# Fitting a nanobody to a charged strand of a MarR regulator

How does a binder grip a surface rich in long, charged side chains? Such groups are well solvated by water, so a partner must offer them good replacements while keeping like charges apart. That is the problem posed by this site on a DNA-binding MarR family transcriptional regulator from Hyphomicrobiales. All structures and outcomes here come from computational predictions of the interface, not from measurements.

Target: MYKLTDSVPYLLNRAGVRIAEVFAQRIAEDDLSVAMYRVLAMLKERRESTLGDLADVVSVEISTLSRLVGTLAKRKLVSRTRPEDNGRIVIVRLTPQGEALTERLMPLAVELERTAVHGMSAEEVAALKNALRRMHSNLPAISAKGKVAG

Starting nanobody: QVQLVESGGGVVQPGRSLRLSCAASGSTKSIASMGWYRQAPGKQRELVASIFIETKYPNYADSVKGRFTISRDNSKNTMYLQMNSLKPEDTAVYYCYADVKLSSSDDDEEYRRYWGQGTQVTVSS

Folding the sequences together gives this model.
Amino acid sequence: MYKLTDSVPYLLNRAGVRIAEVFAQRIAEDDLSVAMYRVLAMLKERRESTLGDLADVVSVEISTLSRLVGTLAKRKLVSRTRPEDNGRIVIVRLTPQGEALTERLMPLAVELERTAVHGMSAEEVAALKNALRRMHSNLPAISAKGKVAG
Amino acid sequence: QVQLVESGGGVVQPGRSLRLSCAASGSTKSIASMGWYRQAPGKQRELVASIFIETKYPNYADSVKGRFTISRDNSKNTMYLQMNSLKPEDTAVYYCYADVKLSSSDDDEEYRRYWGQGTQVTVSS
């Protein structure tokens, strides 16, 4: 018997929204949104990424990401690079200022995760992460604009 | 417009060292960063190391940290990659790149990336 409030999608979204709200409060004094932080953190991990690949891994539409990246670039936190032979590709990476800011903020994200999983064993946390990865991999990829070629 | 020429590749035994060079010519004053990618057969091209010119701040892939060192000689417009303790998995074509500032506006971080032709590094006994 299916109940919405006991469903995986409902529980996942509820926890995710709460986590994002708490983190937003912790980074508000840096004039960053959670979405902006996610871009910076992902670039720290990947060193650089095309705009398209970055949109995919942070799960936002490319037009939304392009505006976020533009704002971050004006703040000197990221740079946009176009290959000489392909101006349609945009490569995004952290500037030294963006690197420094991300390094300062990452401990806040680590502390938030620790708070969110308080009382769980290491085995429970590992199982949770594995379940989330499996759930993501079970679902078909969705292109920009949410359209599936037919 | 920037042209990049790599040199220093070759065949070496595991545990040995190589030093790659990337000489830049053309409009080199606008270069803001340089770096190295590598591509092994059947693999995607991956970033190995980069350096910001103004700050000299380097970045390295996890697989090469502690073994590779990127540096630059400003007087010669040449970037180097010192590769120590080489392993068979370091075998690849190594490409240097340079990111050149495009925007005359101070409110954008816009760049154009130029690539070298690549130099082969082979690590085998």

Numbering runs sequentially along each chain and follows no antibody scheme. At the start, the binder's CDR3 pairs backbone to backbone with target R80, R82 and E84, along a strand and into the adjoining loop. Binder S33, Y97 and D99 gather around target R93, while CDR2 rests on target P96.

Each trial edits the template, meaning the best design so far. Edited residues always belong to the binder.

## CDR3 and the pocket around target R93

Problem 1. What does D107->E do in CDR3?

Solution. Predicted affinity is essentially unchanged, and the template stays. Either acid only grazes target A73, K74 and K76, so the extra methylene finds nothing new.

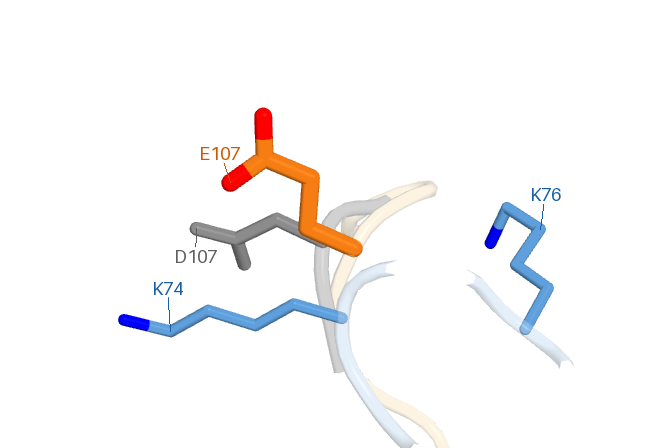
D107->E near target K74 and K76, with the old side chain gray, the new one orange and target residues blue. The close-ups each come from a single predicted structure, whose polar contacts are dashed; the text counts only contacts that most of the models share.

Problem 2. How does the pair D99->Y and Y114->R, both in CDR3, fare?

Solution. Predicted binding is far weaker, and the pair is dropped. In the template, D99 lies against target T81 and forms a salt bridge with R93, while Y114 rests on target E84. The variant cannot be placed reliably, so its contacts are unknown. A bulky ring at 99 may crowd the site, but either edit could be responsible.

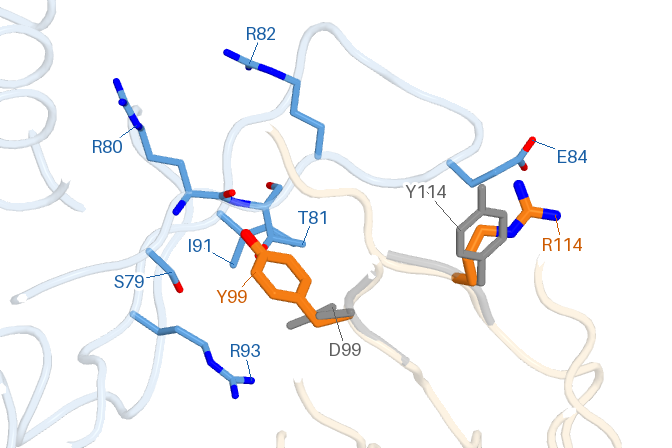
D99->Y and Y114->R overlaid on the template's pose, with target T81, E84 and R93.

Problem 3. What follows from Y111->S in CDR3?

Solution. The variant is about as good a predicted binder and is not adopted. Serine gives up tyrosine's packing on target S79 but still touches T81 and keeps the backbone hydrogen bonds to R80 and R82. The main chain seems to matter more here than the ring.

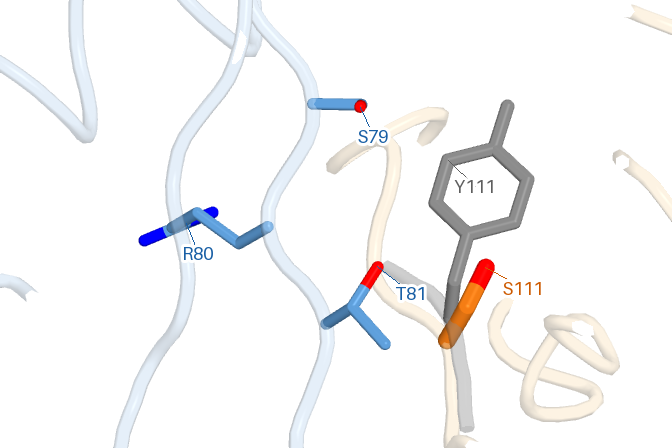
Y111->S beside target S79, R80 and T81.

Problem 4. What happens with S33->G in CDR1, N59->T in CDR2 and E110->N in CDR3?

Solution. Predicted affinity decreases sharply, so all are discarded. Glycine removes the hydroxyl that bonds to target R93, and asparagine removes the charge that pairs with target R80. N59 has no lasting contact to lose. With no dependable model of this complex, the cause remains open.

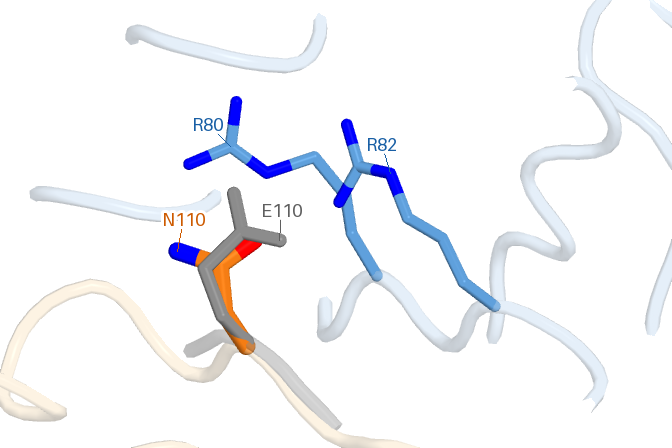
E110->N with target R80 and R82.

Problem 5. What comes of Y57->F in CDR2 with D99->T and D106->I in CDR3?

Solution. This is a much poorer predicted binder, and the template stands. Originally Y57 leans on target E99, binder D99 pairs with target R93, and D106 hydrogen-bonds with target K76 through backbone. The edits strip a hydroxyl and two negative charges from a binder facing a basic surface. That may explain the loss, although the variant's placement is too uncertain to check.

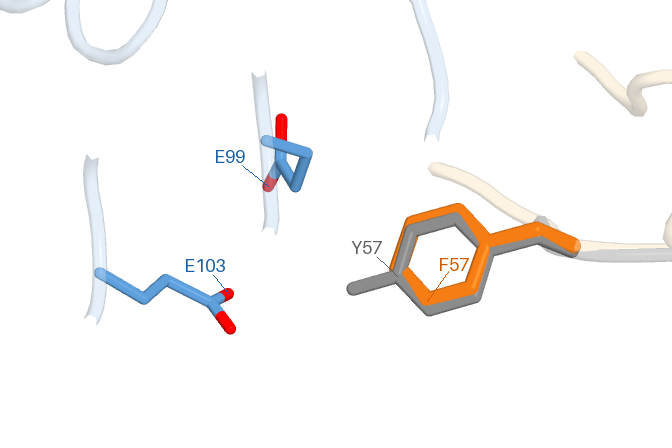
Y57->F superimposed on the template's pose, near target E99 and E103.

Problem 6. What does D99->E do on its own in CDR3?

Solution. Predicted binding is weaker, so aspartate stays. Glutamate keeps the salt bridge to target R93 and the packing on T81, and even adds a hydrogen bond to T81. The contacts do not explain the decline. Perhaps the longer side chain fits only with some strain.

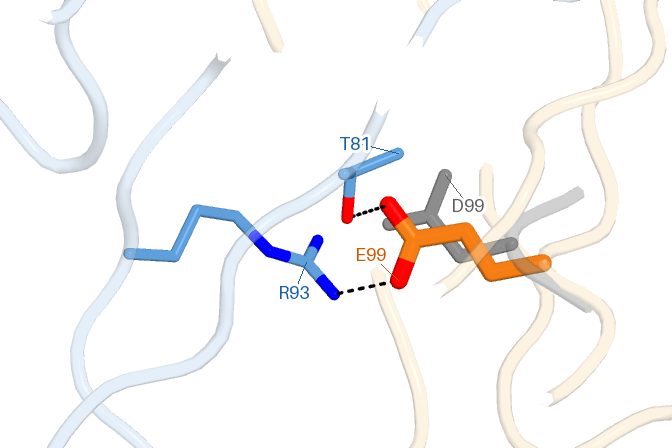
D99->E with target T81 and R93.

## The paired strand and the CDR2 patch

Problem 7. What is the effect of R112->I in CDR3?

Solution. Predicted affinity increases, and I112 enters the template. Both side chains rest on target E84, and the arginine has no salt bridge to give up. Binder T55 loses its touch on target P96, so the gain does not come from added contacts. Plausibly, a beta-branched residue steadies the extended CDR3 strand while removing a positive charge near an arginine-rich surface.

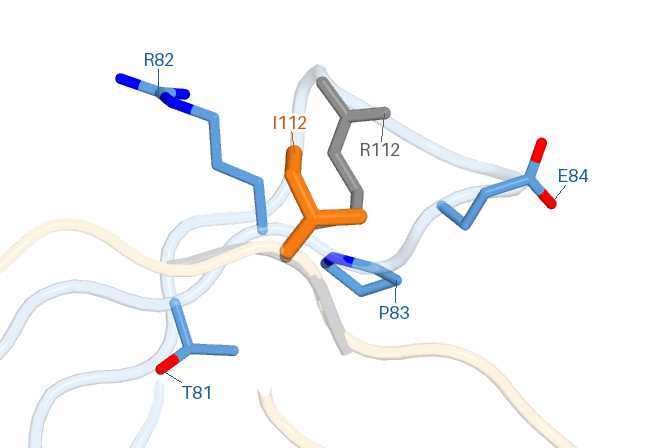
R112->I alongside target R82, P83 and E84.

Problem 8. How do F52->Y in CDR2 and Y111->P in CDR3 perform together?

Solution. Predicted binding is much weaker, and neither is kept. Y52 retains the packing on target R93 and P96, reaches T95, and adds hydrogen bonds to S79, R93 and the L94 backbone. Proline, however, has no amide hydrogen, and position 111 loses its backbone bond to target R80. Binder E109 also lets go of target K76 and S79. Disrupted strand pairing is the likelier cause, though the edits are not tested separately.

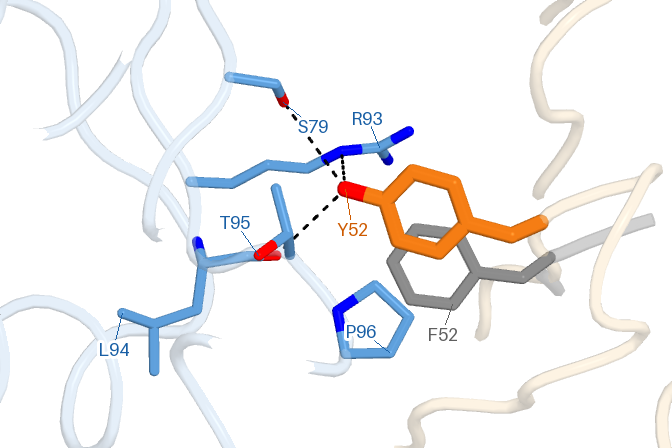
F52->Y among target S79, R93, L94, T95 and P96.

Problem 9. What results from D99->E with R113->Y, both in CDR3?

Solution. A large decrease in predicted affinity rules the pair out, and no trustworthy pose emerges. In the template, D99 pairs with target R93. R113 forms a salt bridge with target E48 and backbone bonds with R82 and E84, despite lying near the like charge of R93. D99->E is already unfavorable alone, and losing the E48 bridge may deepen the damage.

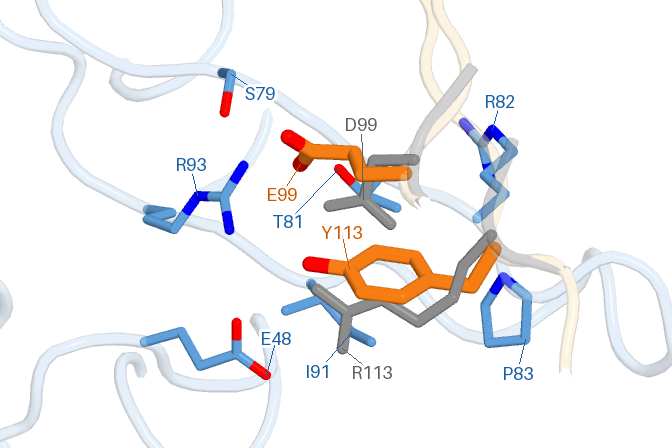
R113->Y and D99->E laid onto the template's pose, with target E48, T81, R82 and R93.

Problem 10. What happens with Y57->T in CDR2 plus E110->D and Y111->H in CDR3?

Solution. The result is a better predicted binder and becomes the template. Y57 only brushes target E99 by now, and threonine makes no persistent contact in this model. D110 keeps the salt bridge to target R80 with less packing. H111 leaves target S79 but preserves the T81 contact and the backbone bonds to R80 and R82.

Elsewhere, binder S33 loses its hydrogen bond to target R93, and binder E109 its salt bridge to target K76. The contacts offer no clear reason for the gain, and the credit belongs to the set.

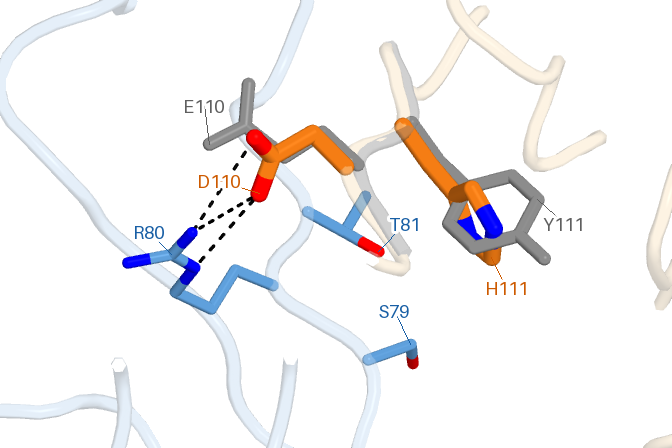
Y111->H and E110->D along target S79, R80 and T81.

Problem 11. What do S33->V in CDR1 and F52->W in CDR2 bring?

Solution. Predicted binding is stronger, and both are carried forward. Valine, like the serine it replaces, only skims target R93. Tryptophan covers the same target residues as phenylalanine: R93, T95 and P96. Its broader ring may lie more fully against the arginine and proline, but valine's share of the gain cannot be separated.

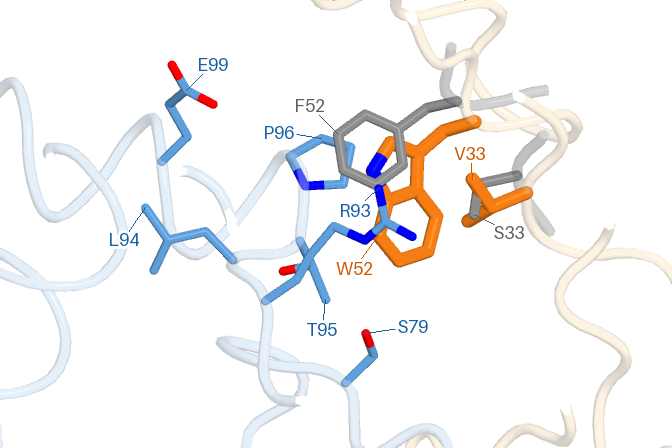
F52->W and S33->V near target R93, T95 and P96.

Problem 12. How does T57->I in CDR2 fare with D99->R and R113->L in CDR3?

Solution. Predicted affinity falls steeply, and the template is retained. In the current template, T57 rests on target P96, D99 pairs with target R93, and R113 pairs with target E48. The edits remove both charge pairs and would put a positive charge beside R93. Repulsion is a reasonable suspect, but the variant has no reliable pose to confirm it.

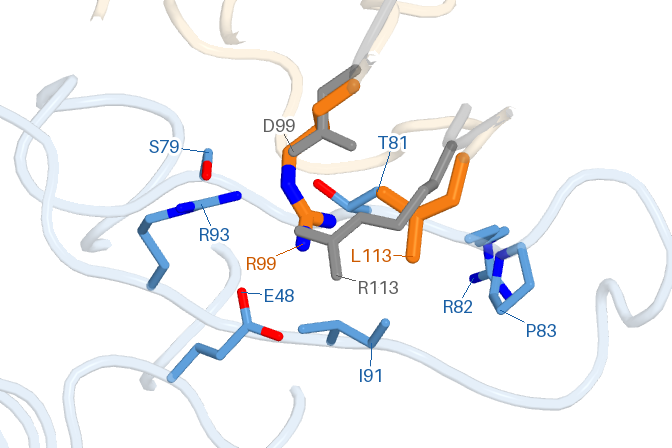
R113->L and D99->R overlaid on the template's pose, with target E48, T81 and R93.

Problem 13. What follows from D110->P and I112->W in CDR3?

Solution. The variant is a far poorer predicted binder and is set aside. P110 touches target R80 and R82 but cannot form the salt bridge to R80. W112 spreads beyond target E84 onto R82, P83 and G87. Meanwhile binder E109 loses its backbone bond to target R80 and its packing on K76 and S79. Proline may again be distorting the strand, although the bulky tryptophan could contribute.

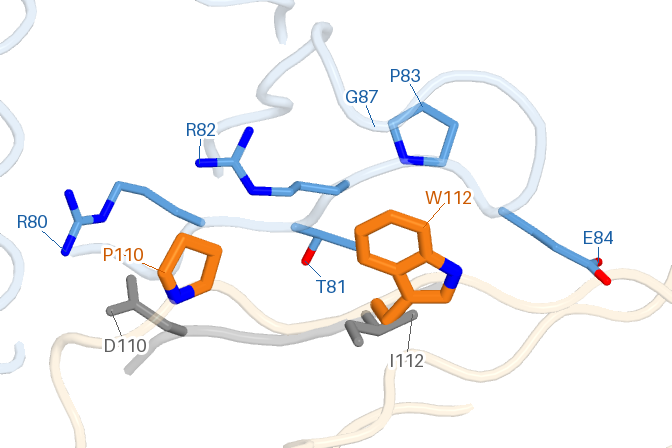
I112->W and D110->P against target R80, R82, P83, E84 and G87.

## The rim and the surroundings of target R93

Problem 14. What does S103->R do in CDR3?

Solution. Predicted binding holds level, and serine stays. Neither residue makes lasting contact with the target, which probably explains why the added charge is tolerated. A salt bridge appears between binder D62 and target R47 without an evident benefit.

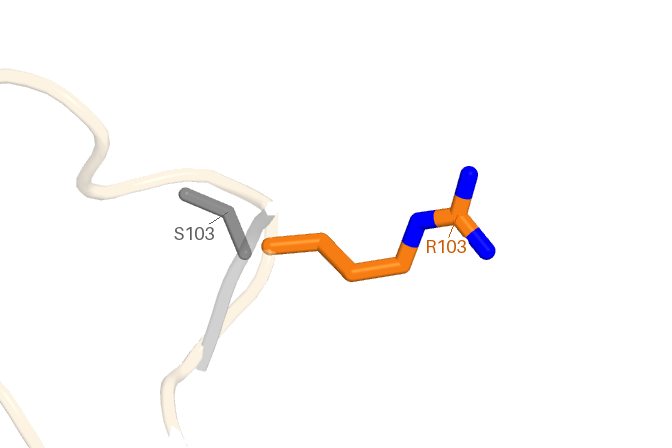
S103->R, with no target residue close enough to be drawn.

Problem 15. What is the effect of Y97->F with D99->N in CDR3?

Solution. Predicted affinity hardly moves, and the template is unchanged. F97 loses the hydrogen bond to target R93. N99 loses the salt bridge to R93 and hydrogen-bonds to target T81. These links to R93 are therefore dispensable in this template. Since asparagine matches aspartate in size and glutamate does not, shape and polarity may matter more than charge at 99.

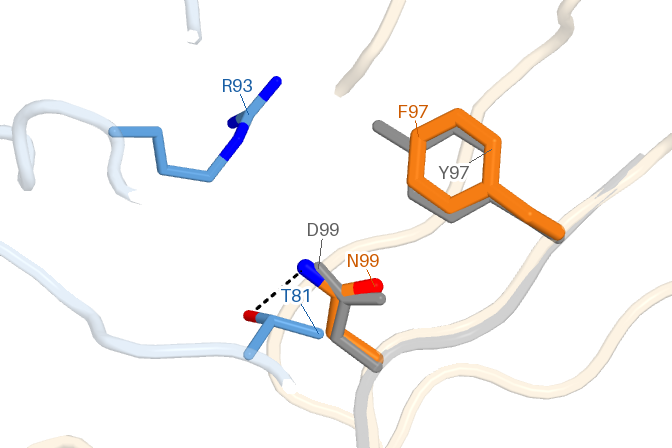
D99->N and Y97->F with target T81 and R93.

Problem 16. What comes of T28->D in CDR1 and K56->L in CDR2?

Solution. Predicted binding is much the same, so neither is adopted. Neither position engages the target steadily before or after. Making the binder more negative at a distance seems to achieve little.

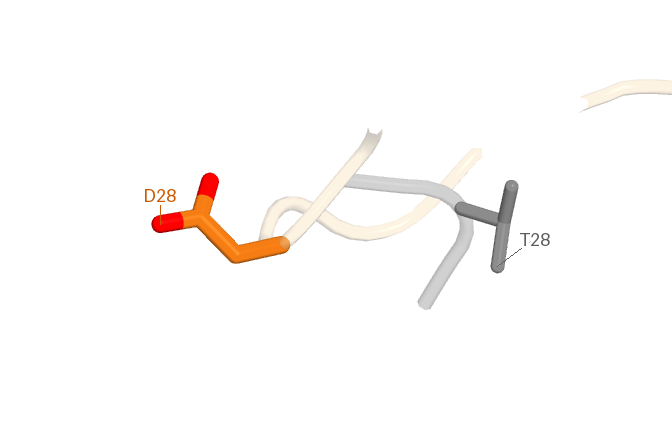
T28->D with the old binder laid onto the new pose and no target residue near enough to show.

Problem 17. How do S50->K and T57->V in CDR2 perform with Y97->M in CDR3?

Solution. Predicted affinity decreases, and the edits are dropped. S50 only grazes target R93, whereas lysine brings a like charge close to it. V57 rests on target P96 as threonine does. M97 loses the hydrogen bond to R93, a loss tolerated in trial 15. Repulsion from K50 is thus the leading explanation, though unproven.

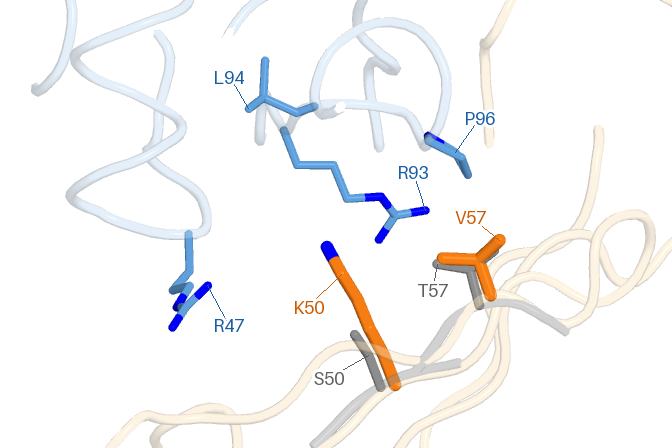
S50->K and T57->V near target R47, R93, L94 and P96.

Problem 18. What happens when T28->D in CDR1 is paired with I53->V in CDR2?

Solution. The variant is an equally good predicted binder, roughly, and the template remains. Old and new side chains alike lack steady contact with the target.

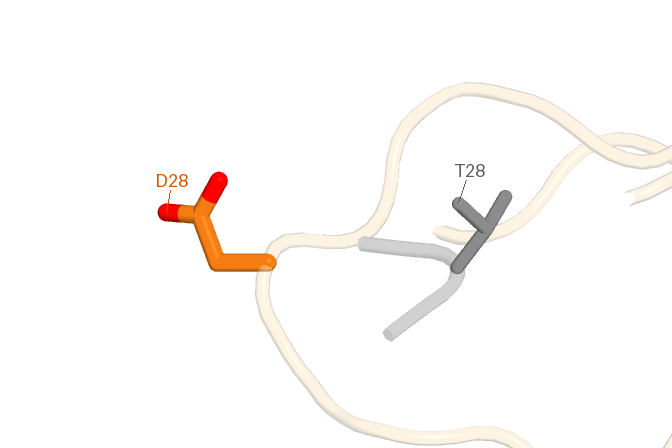
T28->D, the old binder superimposed on the new pose, with no target residue within drawing range.

## The whole interface

The best design is the template from trial 11, carrying S33->V, F52->W, Y57->T, E110->D, Y111->H and R112->I. Its predicted binding is far stronger than that of the starting nanobody, and its interface is modelled with confidence.

Final nanobody: QVQLVESGGGVVQPGRSLRLSCAASGSTKSIAVMGWYRQAPGKQRELVASIWIETKTPNYADSVKGRFTISRDNSKNTMYLQMNSLKPEDTAVYYCYADVKLSSSDDDEDHIRYWGQGTQVTVSS

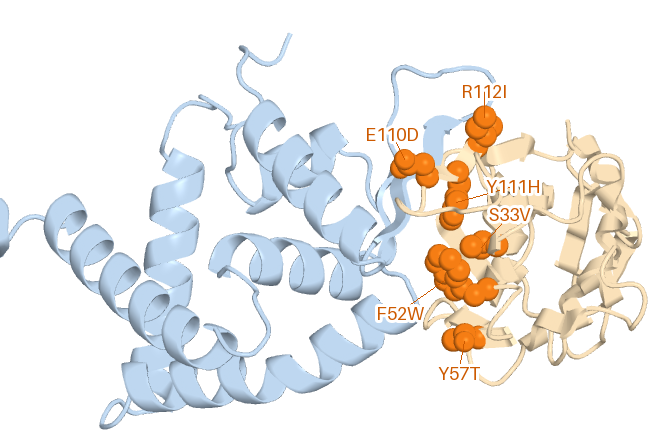
The whole final complex, with the target pale blue, the binder pale orange and side chains that differ from the start as orange spheres.

The predictions favor an extended CDR3 whose residues 109, 111 and 113 pair with the backbone of target R80, R82 and E84. Along it, they favor an acid at 110 for target R80, isoleucine at 112 over target E84, and arginine at 113 for target E48, although the charges at 110 and 113 are never removed in isolation. Position 111 accepts tyrosine, serine or histidine.

Beside the strand, the favored designs put a large aromatic at 52 across target R93, T95 and P96, and a short polar residue, aspartate or asparagine, at 99 by target T81.

The predictions argue against proline at 110 or 111, longer side chains at 99, and new positive charges near target R93, with only the glutamate at 99 tested alone. Edits away from the contact surface make little difference, and extra contacts do not by themselves make a better predicted binder.